Biochemist: The target is an AtuA-like ferredoxin-fold domain-containing protein from Actinomycetes: MTVVTRRLWDIAHARAGDKGDSSILLLRTYPGEDFGTLVAVLTVARVAEHFQVPADAVSITPVPRLSALTLVVRGGLAGGVTRSPRVDPHGKTLSGHLLDLRVPWPVSDRHPDVEAS

The starting nanobody, numbered sequentially, is: QVQLQESGGGLVQAGGSLRLSCTYSGQTSNIGLLGWFRQAPGKERETVATIAVTFDVPQYADAVKGRFTISRDNAKDTVYLEMNSLKPEDTAVYYCASLSVYGDASGYFNWGQGTQVTVSS

Structure prediction before any mutation:
């Protein structure tokens, strides 16, 4: 069992909306990706750092029946990401920003046919 | 560093029950996942059950669903595996493990020493 770094873009798909001053995201694993691992590695602290907001501005709620996480981020791209003038909220979607996040991911020491090629 | 110590292994008759315990200590604030893994002789180590620390949401291997229950007592820094309806195929060394997760997207496993479970027919 080893640990690699993966980008959420490769693990799950996301969509986003707004509610007041908060961003609401749904992050859903692709078929074949382990939802339990995503729940374990996508912590409030990591999301808060990525969106440049305080930890108490982030809420994560699992929806296991859908293999999905609901994220609520207060002051997300409007607050945290705009501290970087090169991140334009109109030029980069909220879900696209989330999917750039990198996480540790356990993998088997022996991977079948895909790794052999 | 996280230190993990398993206990509760032993010999049990098929159809019987056993409860494994694992205490964890050290740098526990970075743990994202706790879990039980097993390795039978001549086989690779496999996942049995995991629990995500933030939500206490369990996941189970298909071979143990409905028979095994993972749970956590956060006050005692302990994770449990309650094993019911045990089969000879469940015979293995059972390992407790944690996955530590860090802000730079790095992570690593910490492993206990293992506890033997033997299920006789």
């Amino acid at each position: 069992m080893t640990v690699v770094t993966r980008r959420l873009w490769d693990i799950a798909h996301a969509r986003a909306g707004d509610k007041g001053d908060s961003s609401i995201l749904l992050l859903r694993t692709y078929p074949g990706e382990d939802f339990g691992t995503l729940v374990a590695v996508l912590t409030v602290a990591r999301v808060a750092e990525h969106f440049q907001v305080p930890a108490d501005a982030v809420s994560i709620t699992p929806v296991p029946r859908l293999s999905a996480l609901t994220l609520v981020v207060r002051g997300g791209l409007a607050g945290g990401v705009t501290r970087s003038p090169r991140v334009d909220p109109h030029g980069k979607t909220l879900s696209g920003h989330l999917l750039d996040l990198r996480v540790p991911w356990p993998v088997s020491d022996r991977h079948p046919d895909v790794e052999a090629s | 560093q996280v230190q993990l110590q398993e206990s509760g292994g032993g010999l049990v008759q098929a159809g019987g029950s056993l409860r494994l315990s694992c205490t964890y200590s050290g740098q526990t604030s970075n743990i994202g996942l706790l879990g039980w893994f097993r390795q039978a002789p001549g086989k690779e180590r496999e996942t049995v059950a995991t629990i995500a620390v933030t939500f206490d949401v369990p996941q189970y291997a298909d071979a143990v669903k409905g028979r095994f229950t993972i749970s956590r007592d956060n006050a005692k820094d302990t994770v449990y595996l309650e094993m019911n309806s045990l089969k000879p195929e469940d015979t293995a060394v059972y390992y407790c493990a944690s996955l530590s997760v860090y802000g730079d997207a790095s992570g690593y496993f910490n492993w206990g020493q293992g506890t033997q479970v033997t299920v006789s027919s």

Structural biologist: All the structures and binding effects here are computed rather than measured, so they may be mistaken.

Biochemist: What happens on changing the nanobody's alanine 105 to leucine?

Structural biologist: This CDR3 alanine rests against target Arg102 and Val103. The mutant comes out far ahead in the prediction and becomes the parent sequence. Leucine keeps the same partners, perhaps covering the valine and the arginine's nonpolar stem more fully.

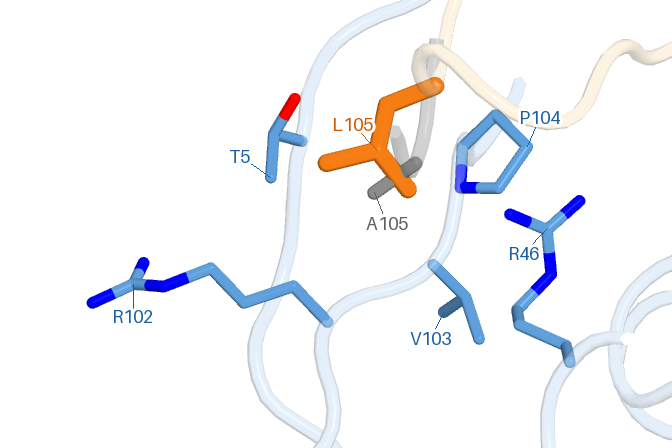
Alanine 105 to leucine near target Arg102 and Val103, with the old side chain gray, the new one orange and target residues blue. In every panel, a dashed line is a polar contact in that particular model; a bond that most other predictions lack is treated as absent in the text.

Biochemist: What about glycine 32 to tryptophan with phenylalanine 109 to methionine?

Structural biologist: Gly32, in CDR1, grazes target Ala40, while Phe109, in CDR3, lies against target Met1 and Pro106. The pair brings a large predicted loss. No reliable binding arrangement emerges; tryptophan may be too bulky, but either mutation could be responsible.

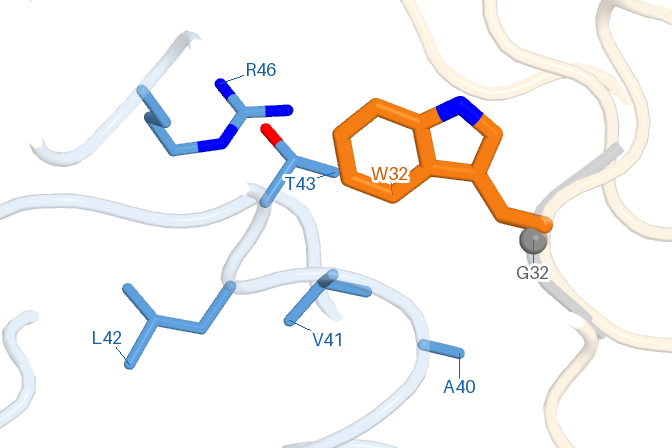
Glycine 32 to tryptophan, overlaid on the parent's pose near target Ala40 and Val41.

Biochemist: And glycine 32 to proline, leucine 33 to histidine and leucine 105 to isoleucine?

Structural biologist: Both CDR1 residues meet target Ala40, the glycine only lightly, and Leu105 covers target Arg102 and Val103. This mutant falls far behind in the prediction. Its placement is uncertain, so the contacts offer no explanation.

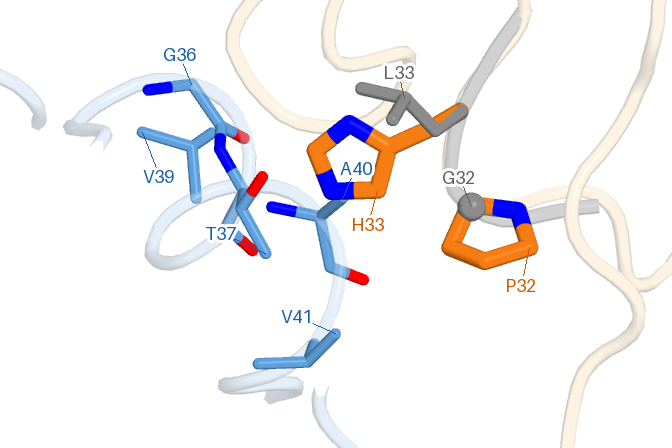
Leucine 33 to histidine and glycine 32 to proline, overlaid on the parent's pose near target Val39 and Ala40.

Biochemist: Take threonine 54 to arginine, leucine 105 to glycine and phenylalanine 109 to tyrosine.

Structural biologist: Thr54, in CDR2, has no stable partner; Leu105 meets target Arg102 and Val103, and Phe109 target Met1 and Pro106. The combination is predicted to impair binding severely. The nanobody shifts, arginine and glycine make only glancing contacts, and tyrosine trades target Met1 for Ser108. The shift may be costly, but I can't assign it to one mutation.

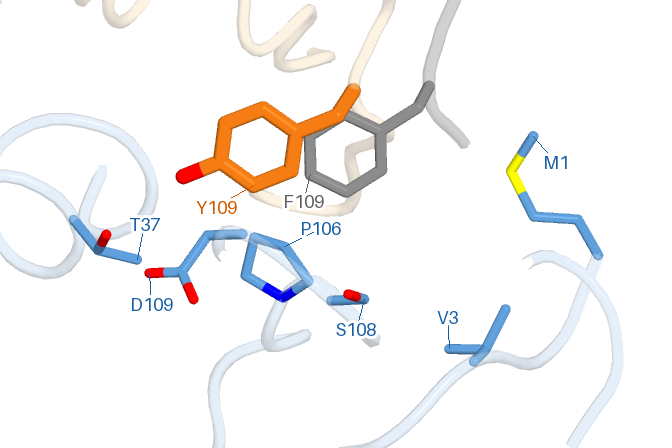
Phenylalanine 109 to tyrosine near target Met1, Pro106 and Ser108.

Biochemist: How about threonine 50 to tyrosine, serine 106 to aspartate and glycine 107 to asparagine?

Structural biologist: Thr50 in CDR2 and Ser106 and Gly107 in CDR3 brush target Asp34, Pro104 and Val3, respectively. The predicted loss is large, with no dependable model of the complex. All three side chains grow, so crowding is plausible.

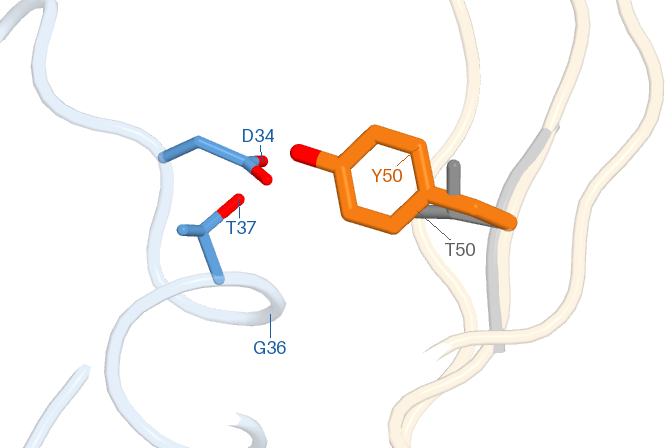
Threonine 50 to tyrosine, overlaid on the parent's pose near target Asp34.

Biochemist: What of threonine 50 to leucine, serine 106 to asparagine and tyrosine 108 to lysine?

Structural biologist: The originals lightly touch target Asp34, Pro104 and Val3, in that order. The set is predicted to be strongly deleterious. Asn106 hydrogen-bonds to target Arg46, but the nanobody moves, its Tyr102 loses a backbone hydrogen bond to that arginine, and Leu50 and Lys108 find no steady partner. The new bond apparently cannot compensate.

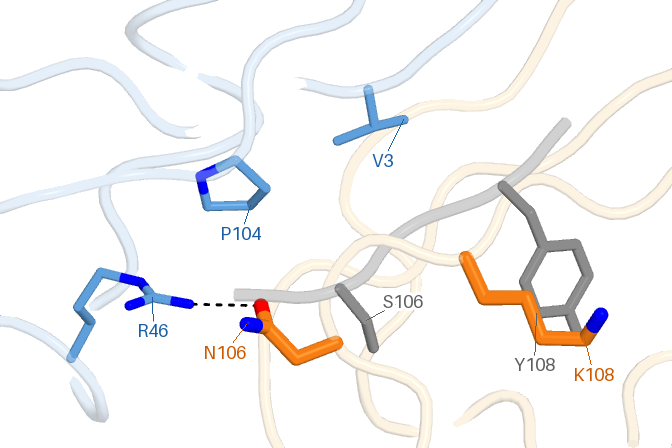
Serine 106 to asparagine and tyrosine 108 to lysine near target Val3, Arg46 and Pro104.

Biochemist: And leucine 105 to isoleucine alone?

Structural biologist: Leucine sits against target Arg102 and Val103. Its isomer comes out far behind in the prediction. Isoleucine keeps Arg102 but exchanges Val103 for target Thr5. As the two are similarly greasy, shape probably matters: branching next to the backbone may suit this loop poorly.

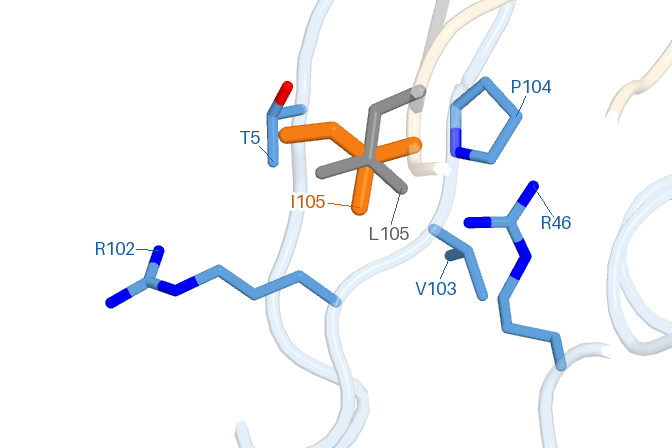
Leucine 105 to isoleucine near target Thr5, Arg102 and Val103.

Biochemist: What about phenylalanine 55 to methionine with phenylalanine 109 to isoleucine?

Structural biologist: Phe55, in CDR2, leans on target Pro62, and Phe109 on target Met1 and Pro106. The result is a large predicted loss. Met55 adds target Val39 and Ile60, while Ile109 swaps Pro106 for target Val3. Flat rings may suit those prolines better, though the contacts alone don't explain the drop.

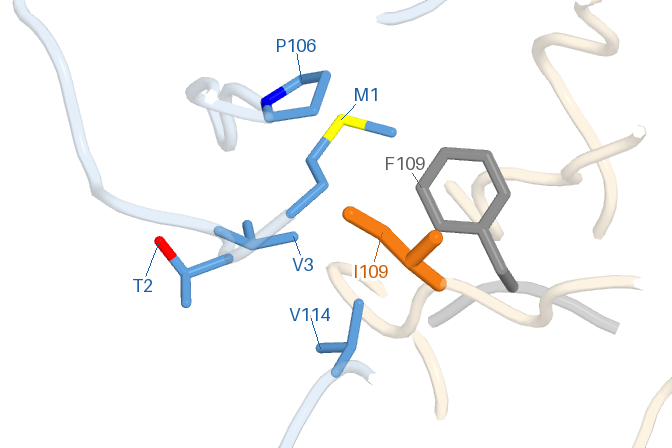
Phenylalanine 109 to isoleucine near target Met1, Val3 and Pro106.

Biochemist: How does threonine 50 to valine fare?

Structural biologist: Threonine only skims target Asp34, yet replacing it is predicted to impair binding greatly. The complex can't be modelled with confidence. Valine is about the same size, so the hydroxyl may matter, near that aspartate or within the nanobody itself.

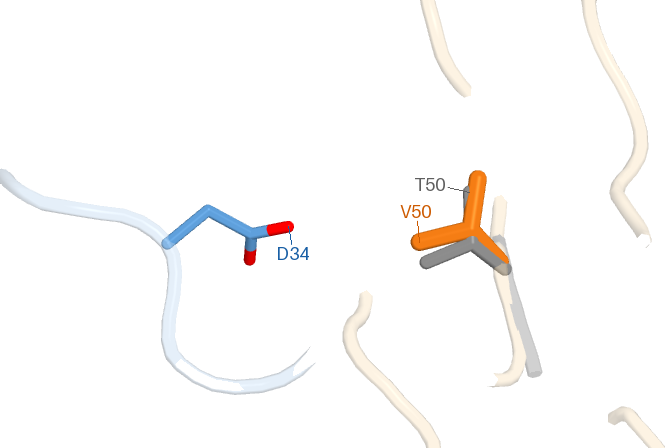
Threonine 50 to valine, overlaid on the parent's pose near target Asp34.

Biochemist: And serine 106 to valine?

Structural biologist: Serine makes slight contact with target Pro104. The prediction puts this mutant far behind, without a trustworthy placement. A larger, branched side chain may crowd the loop.

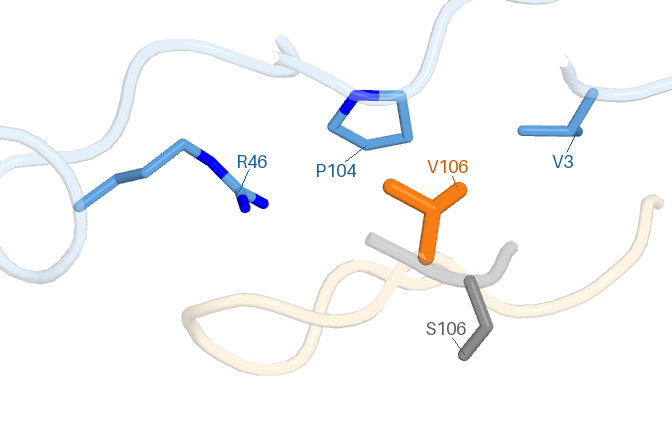
Serine 106 to valine, overlaid on the parent's pose near target Pro104.

Biochemist: What does leucine 99 to glutamine do?

Structural biologist: This CDR3 leucine nestles against target Pro106. Glutamine is predicted to be highly deleterious, and no convincing complex forms. A polar amide is probably a poor partner for the nonpolar proline ring.

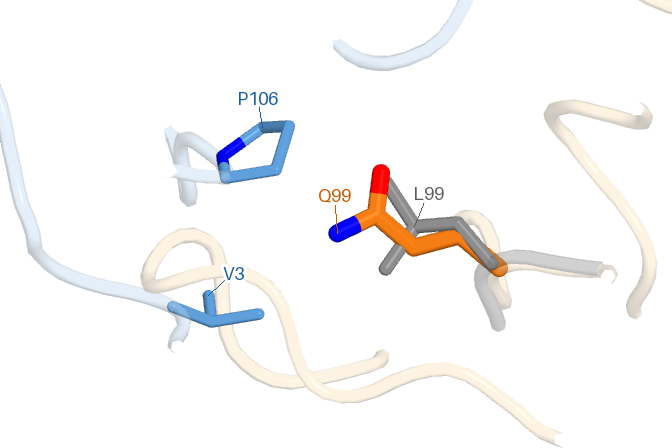
Leucine 99 to glutamine, overlaid on the parent's pose near target Val3 and Pro106.

Biochemist: Take leucine 105 to glycine, tyrosine 108 to threonine and phenylalanine 109 to leucine.

Structural biologist: Leu105 contacts target Arg102 and Val103, Tyr108 grazes target Val3, and Phe109 meets target Met1 and Pro106. Together the mutations are predicted to improve binding, and all enter the parent sequence. Gly105 brushes target Arg46, Val103 and Pro104, Thr108 still grazes Val3, and Leu109 lies against Met1 and Val3. Smaller side chains may let CDR3 settle differently, but Gly105 also appeared in a losing mutant, so context seems to matter.

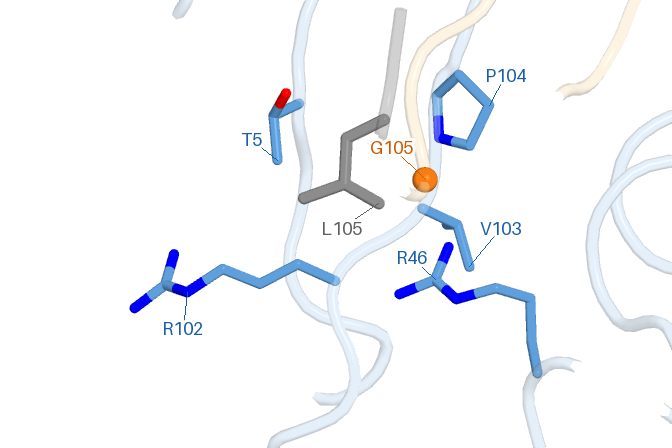
Leucine 105 to glycine near target Arg46, Val103 and Pro104.

Biochemist: What about glycine 107 to lysine?

Structural biologist: Glycine just reaches target Val3 and Pro104. Lysine gives a large predicted loss and leaves the docking uncertain. There may be no room for a side chain, or the loop may need glycine's flexibility.

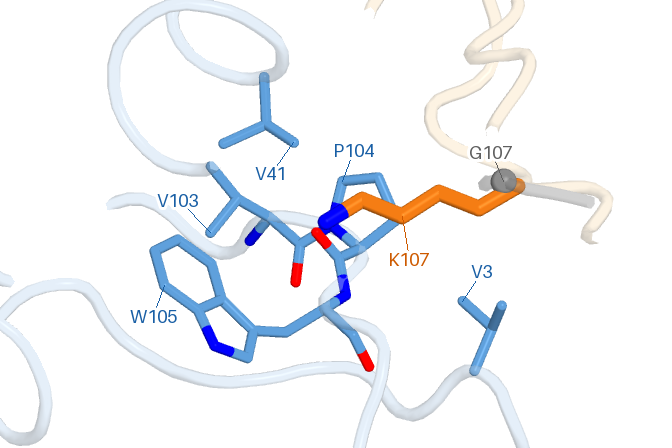
Glycine 107 to lysine, overlaid on the parent's pose near target Val3 and Pro104.

Biochemist: And glycine 105 to glutamate, serine 106 to tryptophan and glycine 107 to phenylalanine?

Structural biologist: All three skim target Pro104, with Gly105 also near target Arg46 and Val103, and Gly107 near target Val3. The mutant lands far behind in the prediction, with no reliable arrangement. So much added bulk plausibly overfills the space.

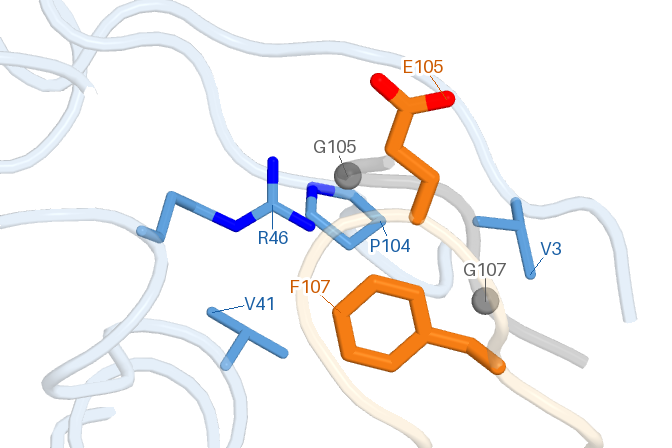
Glycine 107 to phenylalanine and glycine 105 to glutamate near target Val3, Arg46 and Pro104.

Biochemist: How about threonine 54 to glutamine with leucine 109 to phenylalanine?

Structural biologist: Thr54 lacks a steady partner, and Leu109 touches target Met1 and Val3. This pair yields a predicted gain and is carried into the parent sequence. Gln54 hydrogen-bonds to the backbone of target Val39 and Leu42, while Phe109 keeps Met1 and regains target Pro106. Glutamine's reach and the ring's fit could both contribute; their effects aren't separated.

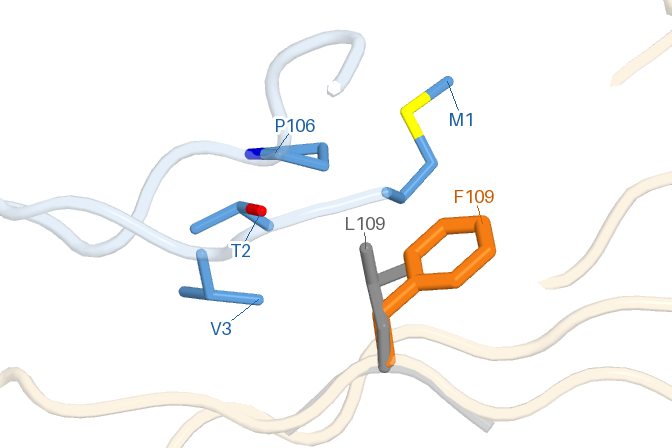
Leucine 109 to phenylalanine near target Met1, Val3 and Pro106.

Biochemist: And serine 106 to glycine?

Structural biologist: Serine lightly touches target Pro104. The mutation is predicted to be about neutral, so the parent sequence keeps serine. Glycine makes the same light contact, suggesting that smallness matters more here than the hydroxyl.

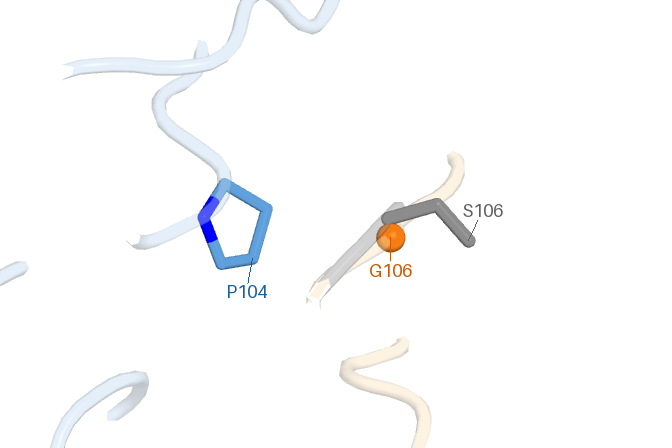
Serine 106 to glycine near target Pro104.

Biochemist: What of glutamine 54 to asparagine, leucine 99 to glycine and threonine 108 to aspartate?

Structural biologist: Gln54 bonds to the backbone of target Val39 and Leu42, Leu99 rests on target Pro106, and Thr108 brushes target Val3. The trio is predicted to impair binding badly, and its placement is unresolved. Asparagine may fall short and glycine removes a nonpolar side chain, but no single cause is isolated.

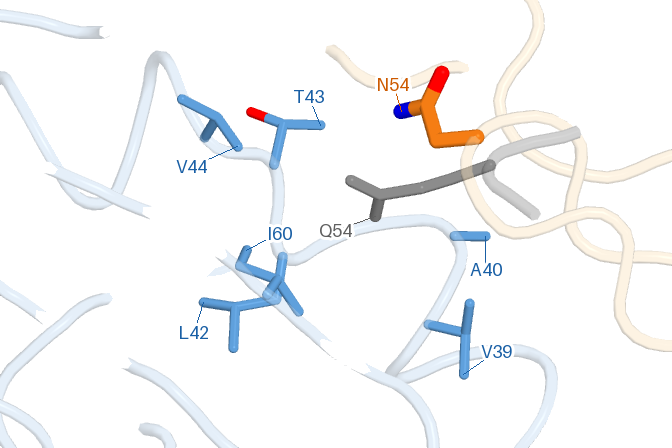
Glutamine 54 to asparagine, overlaid on the parent's pose near target Val39 and Leu42.

Biochemist: Which sequence is best overall?

Structural biologist: The one carrying threonine 54 to glutamine, alanine 105 to glycine and tyrosine 108 to threonine. It comes out far ahead of the start in the prediction, with a confidently modelled interface.

Its sequence is: QVQLQESGGGLVQAGGSLRLSCTYSGQTSNIGLLGWFRQAPGKERETVATIAVQFDVPQYADAVKGRFTISRDNAKDTVYLEMNSLKPEDTAVYYCASLSVYGDGSGTFNWGQGTQVTVSS

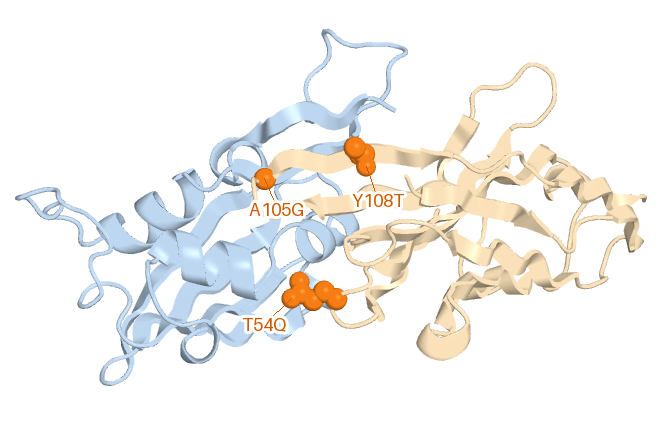
The final complex, with the target pale blue, the nanobody pale orange and side chains that differ from the start as orange spheres.

Biochemist: So what does this target want from a binder?

Structural biologist: The predictions favor nonpolar cover over two regions. Nanobody Leu99, Phe109 and framework Phe37 and Trp111 cover target Met1 and Pro106, with nanobody Val101 against target Val41 and Pro104. Nanobody Leu33, Ala52, Phe55 and Val57 cover target Val39, Ala40, Ile60 and Pro62. Polar links come from nanobody Gln54 to the target backbone and nanobody Glu44 in a salt bridge with target Arg110, though neither is tested alone.

On the nanobody, the predictions also favor threonine at 50, serine or glycine at 106 and glycine at 107. Position 105 takes leucine or, in suitable company, glycine. They argue against isoleucine at 105, glutamine at 99 and added bulk at 106 or 107, where even a light contact seems to leave little freedom.